# Minibinder variants against a HIT family protein

The target was a histidine triad (HIT) family protein from Candidatus Kryptonia.

Target sequence: MGTKLQENCVFCKIIEGSEKAEILYENEHIISILDINPVNFGHALVIPKKHYDDFLSLPEELYSYLLSAVKIVAGAIMSSIEPKPGGFNILSNNGFVAGQRIFHVHFHVIPRYSNDGLKFKPVVKKYTDEELKKYANLIRQKINEPKTQII

Starting binder sequence: HESRAARARRLREIALIAIDLLDEGPFHSKANALSFVDGLYKQFPLEDPRHRRRLEEIEALAKRGDSSPASLERVARELRALMRELAEAYARQ

A model of the two together, with the target as the first chain:
Amino acid sequence: MGTKLQENCVFCKIIEGSEKAEILYENEHIISILDINPVNFGHALVIPKKHYDDFLSLPEELYSYLLSAVKIVAGAIMSSIEPKPGGFNILSNNGFVAGQRIFHVHFHVIPRYSNDGLKFKPVVKKYTDEELKKYANLIRQKINEPKTQII
Amino acid sequence: HESRAARARRLREIALIAIDLLDEGPFHSKANALSFVDGLYKQFPLEDPRHRRRLEEIEALAKRGDSSPASLERVARELRALMRELAEAYARQ
């Protein structure tokens, strides 16, 4: 999996200093920047410095560094932005279908307000009892395979 | 166990989603545009050499250009055109 900076990746260029960004937080493993196309002002990105395409390719050693940075950044947003946000989303898009535009894994931290224009109204699906068990068993079986055990 | 028809429908939808992503806002830098091109290489098999050549040409266009709005809009226009061509090609499969 990718562990080095990539020539055509804008996040890698920000990390190496050849692209500008407003850096909010940075340590050995993680950088956080303002999103320059924010959903709401204060919308931030939290990005591992090593290049991995998506969440499924992210190595376990970075999990705690990423989540810790997300918490730090979210806390700072919720305690500093005016007017005070009513809440926030933590979002990682994985694949074009899910809205991923840059294939370097990152988490969005999005401050939210009542009536901020961001609405999610999915067509909710329903399981039969048999379908519920079937999908649960399919997923459970993959989790329990020796190569895919979750720590 | 994805059928040929199901695969074509999925790839057509990805092409249309790419157009929607391009329409959400302009590229803000050359690096941003090149990152998007890289994502397209990862999403599409580009088995037809004509489509692969077009994407390579658009990549080269972006690399030759700069981060001016005019240069970036040229790249975005070419990407939209290619995504429309891909969507049409997959609709016929």

All structures and binding changes described here came from computation rather than experiment.

## Around target F96 and the I36–N37 loop

Trial 1 changed L to Y at position 40, in the binder's second helix, and computed binding went down. L40 had rested against target F96, whereas the larger, more polar tyrosine could not be placed reliably, so the cause remained uncertain.

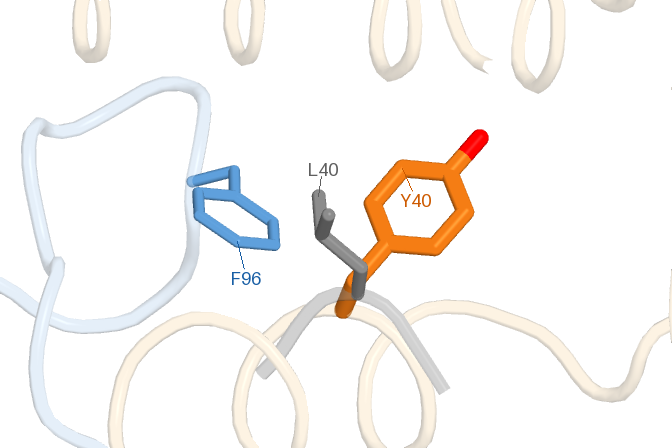
L to Y at position 40 beside target F96, with the old side chain gray, the new one orange and target residues blue. Dashes in these pictures mark polar contacts in a single prediction; only those that persist from model to model count as bonds in the text.

In trial 2, H to F at position 28, in a binder loop, left computed binding about the same. H28 had touched target I36, and the phenylalanine reached target V10 as well, while binder I17 picked up target F96. The added nonpolar contact brought no clear benefit, and the starting design remained the running best.

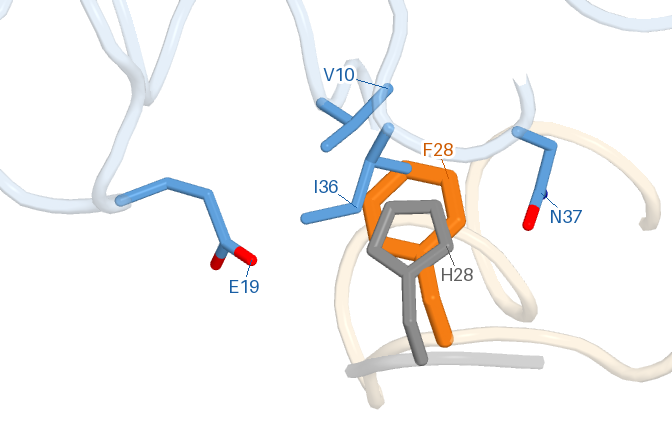
H to F at position 28, with target V10, E19, I36 and N37.

Computed binding went up in trial 3, with G to Q at position 25 in the same loop. Glycine had only grazed target R101. Glutamine lay against target N37 and hydrogen-bonded to it, and also made a backbone hydrogen bond with R101. Elsewhere, binder I17 gained contact with target F96, and binder K42 lost its packing against target F103. An amide can both donate and accept hydrogen bonds, which probably suited N37. The mutation was carried forward.

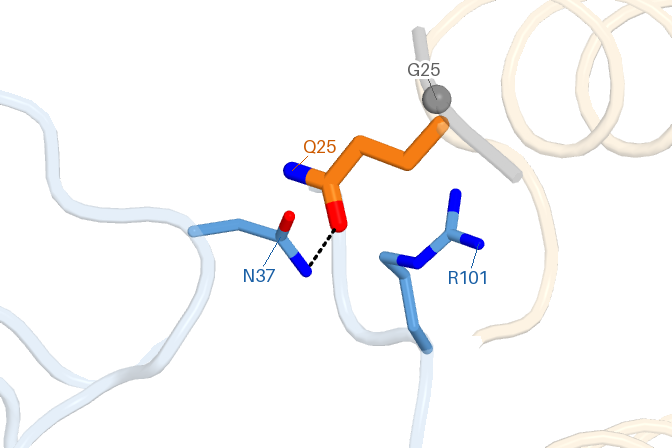
G to Q at position 25, with target N37 and R101.

## The helices facing target F96, V97 and R101

Trial 4 repeated L to Y at position 40, now alongside Q25, and computed binding held roughly steady. Tyrosine met target F96 as leucine had, while binder Q25 lost its backbone hydrogen bond to target R101. Tyrosine had helped in neither background and was not kept.

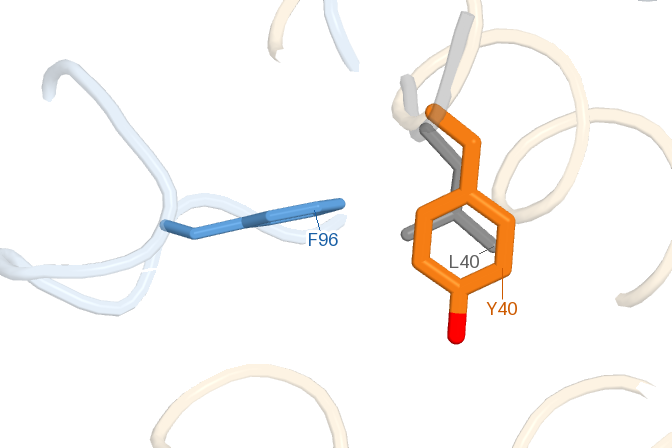
L to Y at position 40 in the Q25 design, beside target F96.

With F to Y at position 36 in trial 5, computed binding fell. F36, on the binder's second helix, had packed against target F96, but the tyrosine had no dependable modelled position. The only chemical difference was a hydroxyl, which may have been costly to bury in nonpolar surroundings.

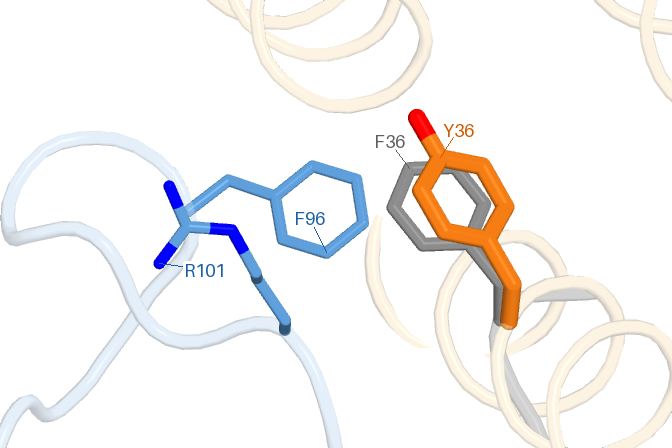
F to Y at position 36, with target F96 and R101.

Trial 6, N to E at position 32 on the same helix, made little difference to computed binding. Asparagine had just brushed target V10 and I102, while glutamate formed a salt bridge with target R101. Binder Q25 lost its backbone hydrogen bond to that arginine, possibly offsetting the new charge pair. N32 stayed.

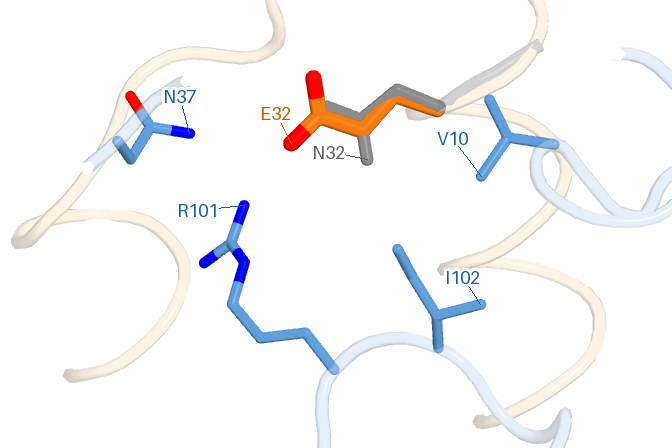
N to E at position 32, with target V10, N37, R101 and I102.

Trial 7 changed I to A at position 17, in the first helix, and computed binding rose sharply. Alanine still touched target F96 and V97. Binder E24 gained a salt bridge with target R101 and binder Q43 a hydrogen bond to the F96 backbone, although the backbone bond from binder Q25 to R101 disappeared. The smaller side chain may have let the helices settle more favorably against the target. This variant became the running best.

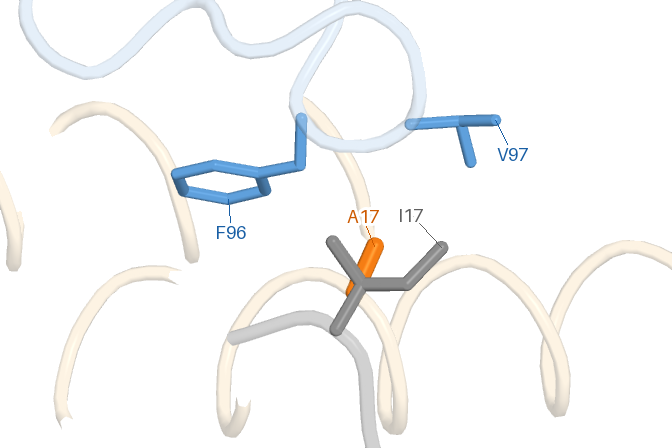
I to A at position 17, with target F96 and V97.

Q to M at position 43, in the second helix, lowered computed binding in trial 8. Methionine preserved the packing against target F96 and F103 but lacked the amide that had hydrogen-bonded to the F96 backbone. That bond therefore seemed to matter, and Q43 was retained.

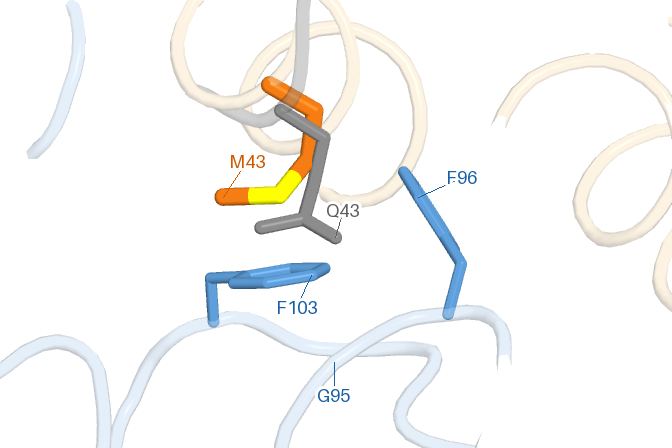
Q to M at position 43, with target G95, F96 and F103.

## Along target N8 to V10

In trial 9, S to D at position 35 sent computed binding steeply down. S35, in the binder's second helix, had shared a backbone-to-backbone hydrogen bond with target N8, and had touched target V10 and bonded to its backbone. Aspartate could not be positioned with confidence. A larger, charged group plausibly fitted poorly so near the target's main chain.

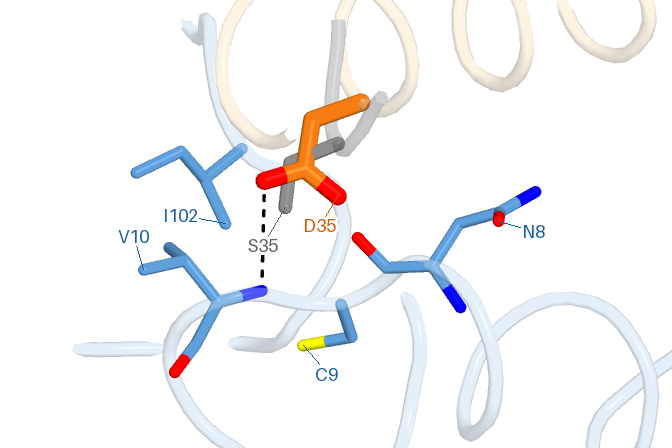
S to D at position 35, with target N8, C9, V10 and I102.

Trial 10 changed L to Q at position 34, and computed binding dropped a long way. Both side chains lay against target N8, but binder S35 lost its backbone pairing with N8, and binder D38 its packing there. Binder Q43 also lost its bond to the target F96 backbone. Leucine may have helped seat the helix so that these other contacts could form.

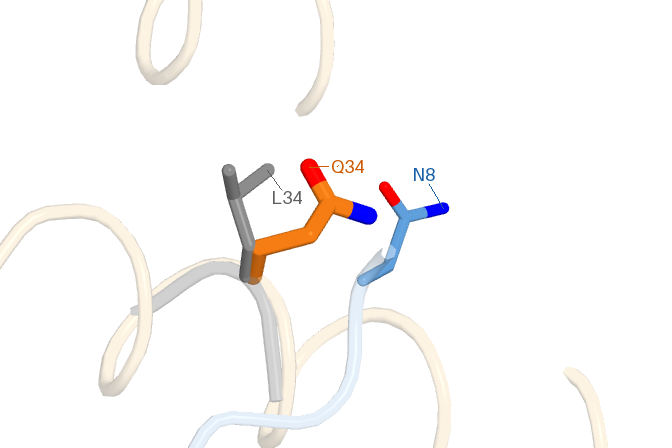
L to Q at position 34, beside target N8.

## The target F96 patch and its polar surroundings

Trial 11, L to V at position 40, raised computed binding. Valine kept the contact with target F96, and binder F44, in the loop after the second helix, now reached that ring too. A shorter, β-branched side chain may have allowed better packing around F96. V40 joined A17 and Q25 in the running best.

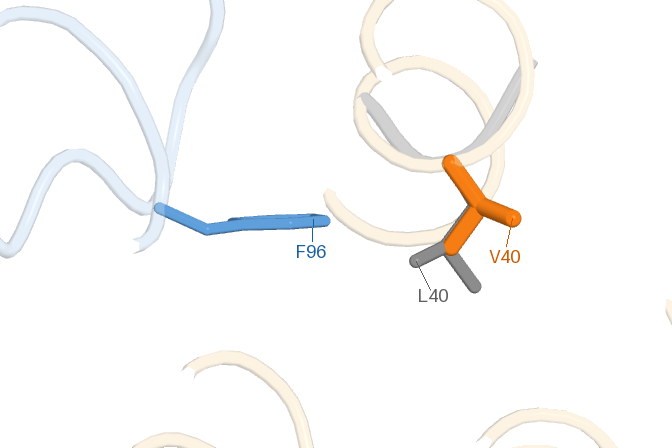
L to V at position 40, beside target F96.

After S to F at position 35 in trial 12, computed binding fell heavily. Serine had hydrogen-bonded to the backbone of target N8 and V10 and touched target I102, while no reliable placement emerged for phenylalanine. Together with the aspartate result, this suggested a tight site suited to a small hydroxyl side chain.

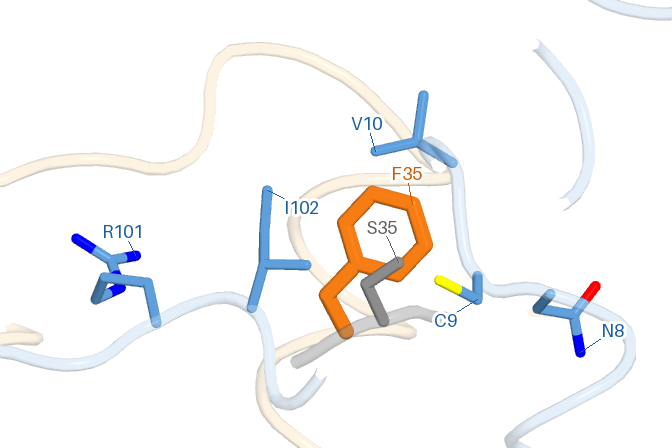
S to F at position 35, with target N8, C9, V10, R101 and I102.

Trial 13 changed K to Y at position 42, in the second helix, and computed binding went down. Lysine had formed a salt bridge with target D53 and hydrogen bonds to target H51 and the F103 backbone. Tyrosine lost these, though it still packed against D53 and F103. New hydrogen bonds, from the tyrosine to target D54 and from binder H28 to target N37, apparently did not make up for the missing charged amine.

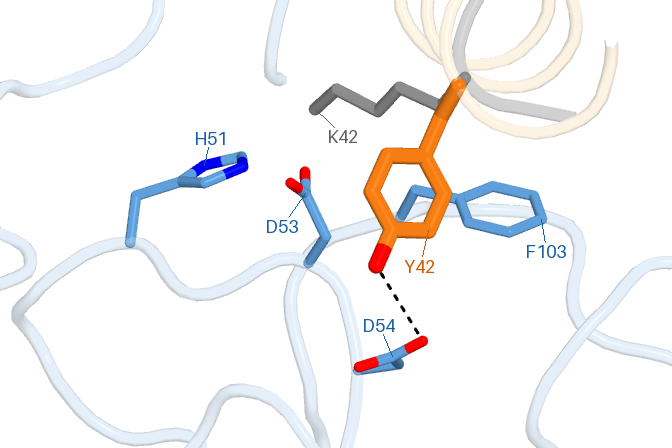
K to Y at position 42, with target H51, D53, D54 and F103.

V to I at position 40 left computed binding essentially level in trial 14. Isoleucine, also β-branched and nonpolar, maintained the contact with target F96, and binder H28 gained a hydrogen bond to target N37. The extra carbon appeared to be tolerated, but V40 stayed.

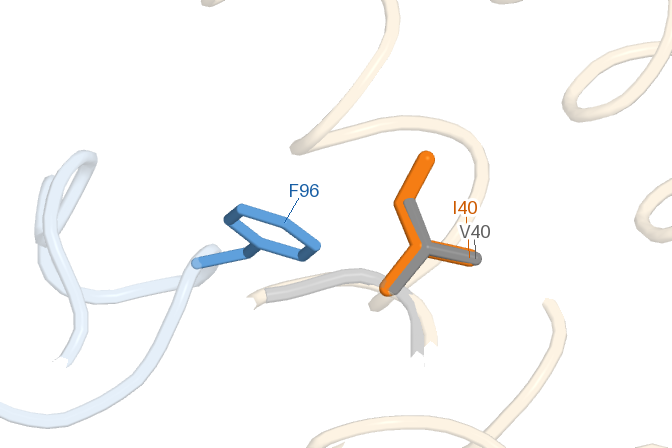
V to I at position 40, beside target F96.

In trial 15, E to Q at position 24, in the first helix, scarcely moved computed binding. The salt bridge with target R101 gave way to a glancing contact, suggesting that this charge pair had contributed little overall. E24 was kept.

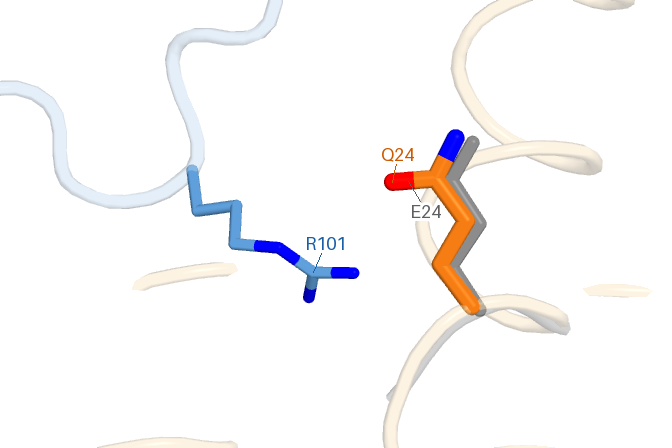
E to Q at position 24, beside target R101.

## The whole interface

The best design came from trial 11 and combined I to A at position 17, G to Q at position 25 and L to V at position 40. Its computed binding was far above that of the start, and its interface was predicted with confidence.

Final binder sequence: HESRAARARRLREIALAAIDLLDEQPFHSKANALSFVDGVYKQFPLEDPRHRRRLEEIEALAKRGDSSPASLERVARELRALMRELAEAYARQ

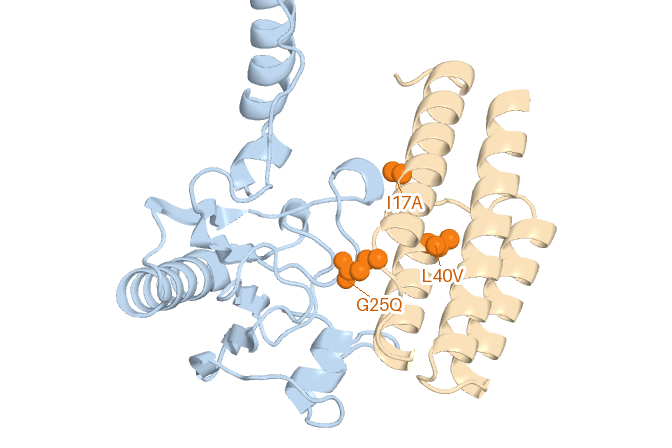
The final complex, with the target pale blue, the binder pale orange and side chains that differ from the start as orange spheres.

The predictions favored compact nonpolar packing around target F96 and V97. Binder I14, A17, A18, L21, F36, V40 and F44 formed this patch, though only positions 17, 36 and 40 were varied. The preferred residues were alanine at 17, phenylalanine at 36, and valine or isoleucine at 40. Tyrosine was unfavorable at 36 and at best neutral at 40.

Around that patch, the predictions favored specific polar partners on the binder: glutamine at 25 for target N37, lysine at 42 for target D53, and glutamine at 43 for the target F96 backbone. Salt bridges from binder positions 24 or 32 to target R101 made little difference, as did phenylalanine at 28. The main changes to avoid were tyrosine at 42, methionine at 43 and, above all, glutamine at 34 or aspartate or phenylalanine at 35. Beside target N8 and V10, computed binding strongly favored keeping the binder's nonpolar L34 and small, hydrogen-bonding S35.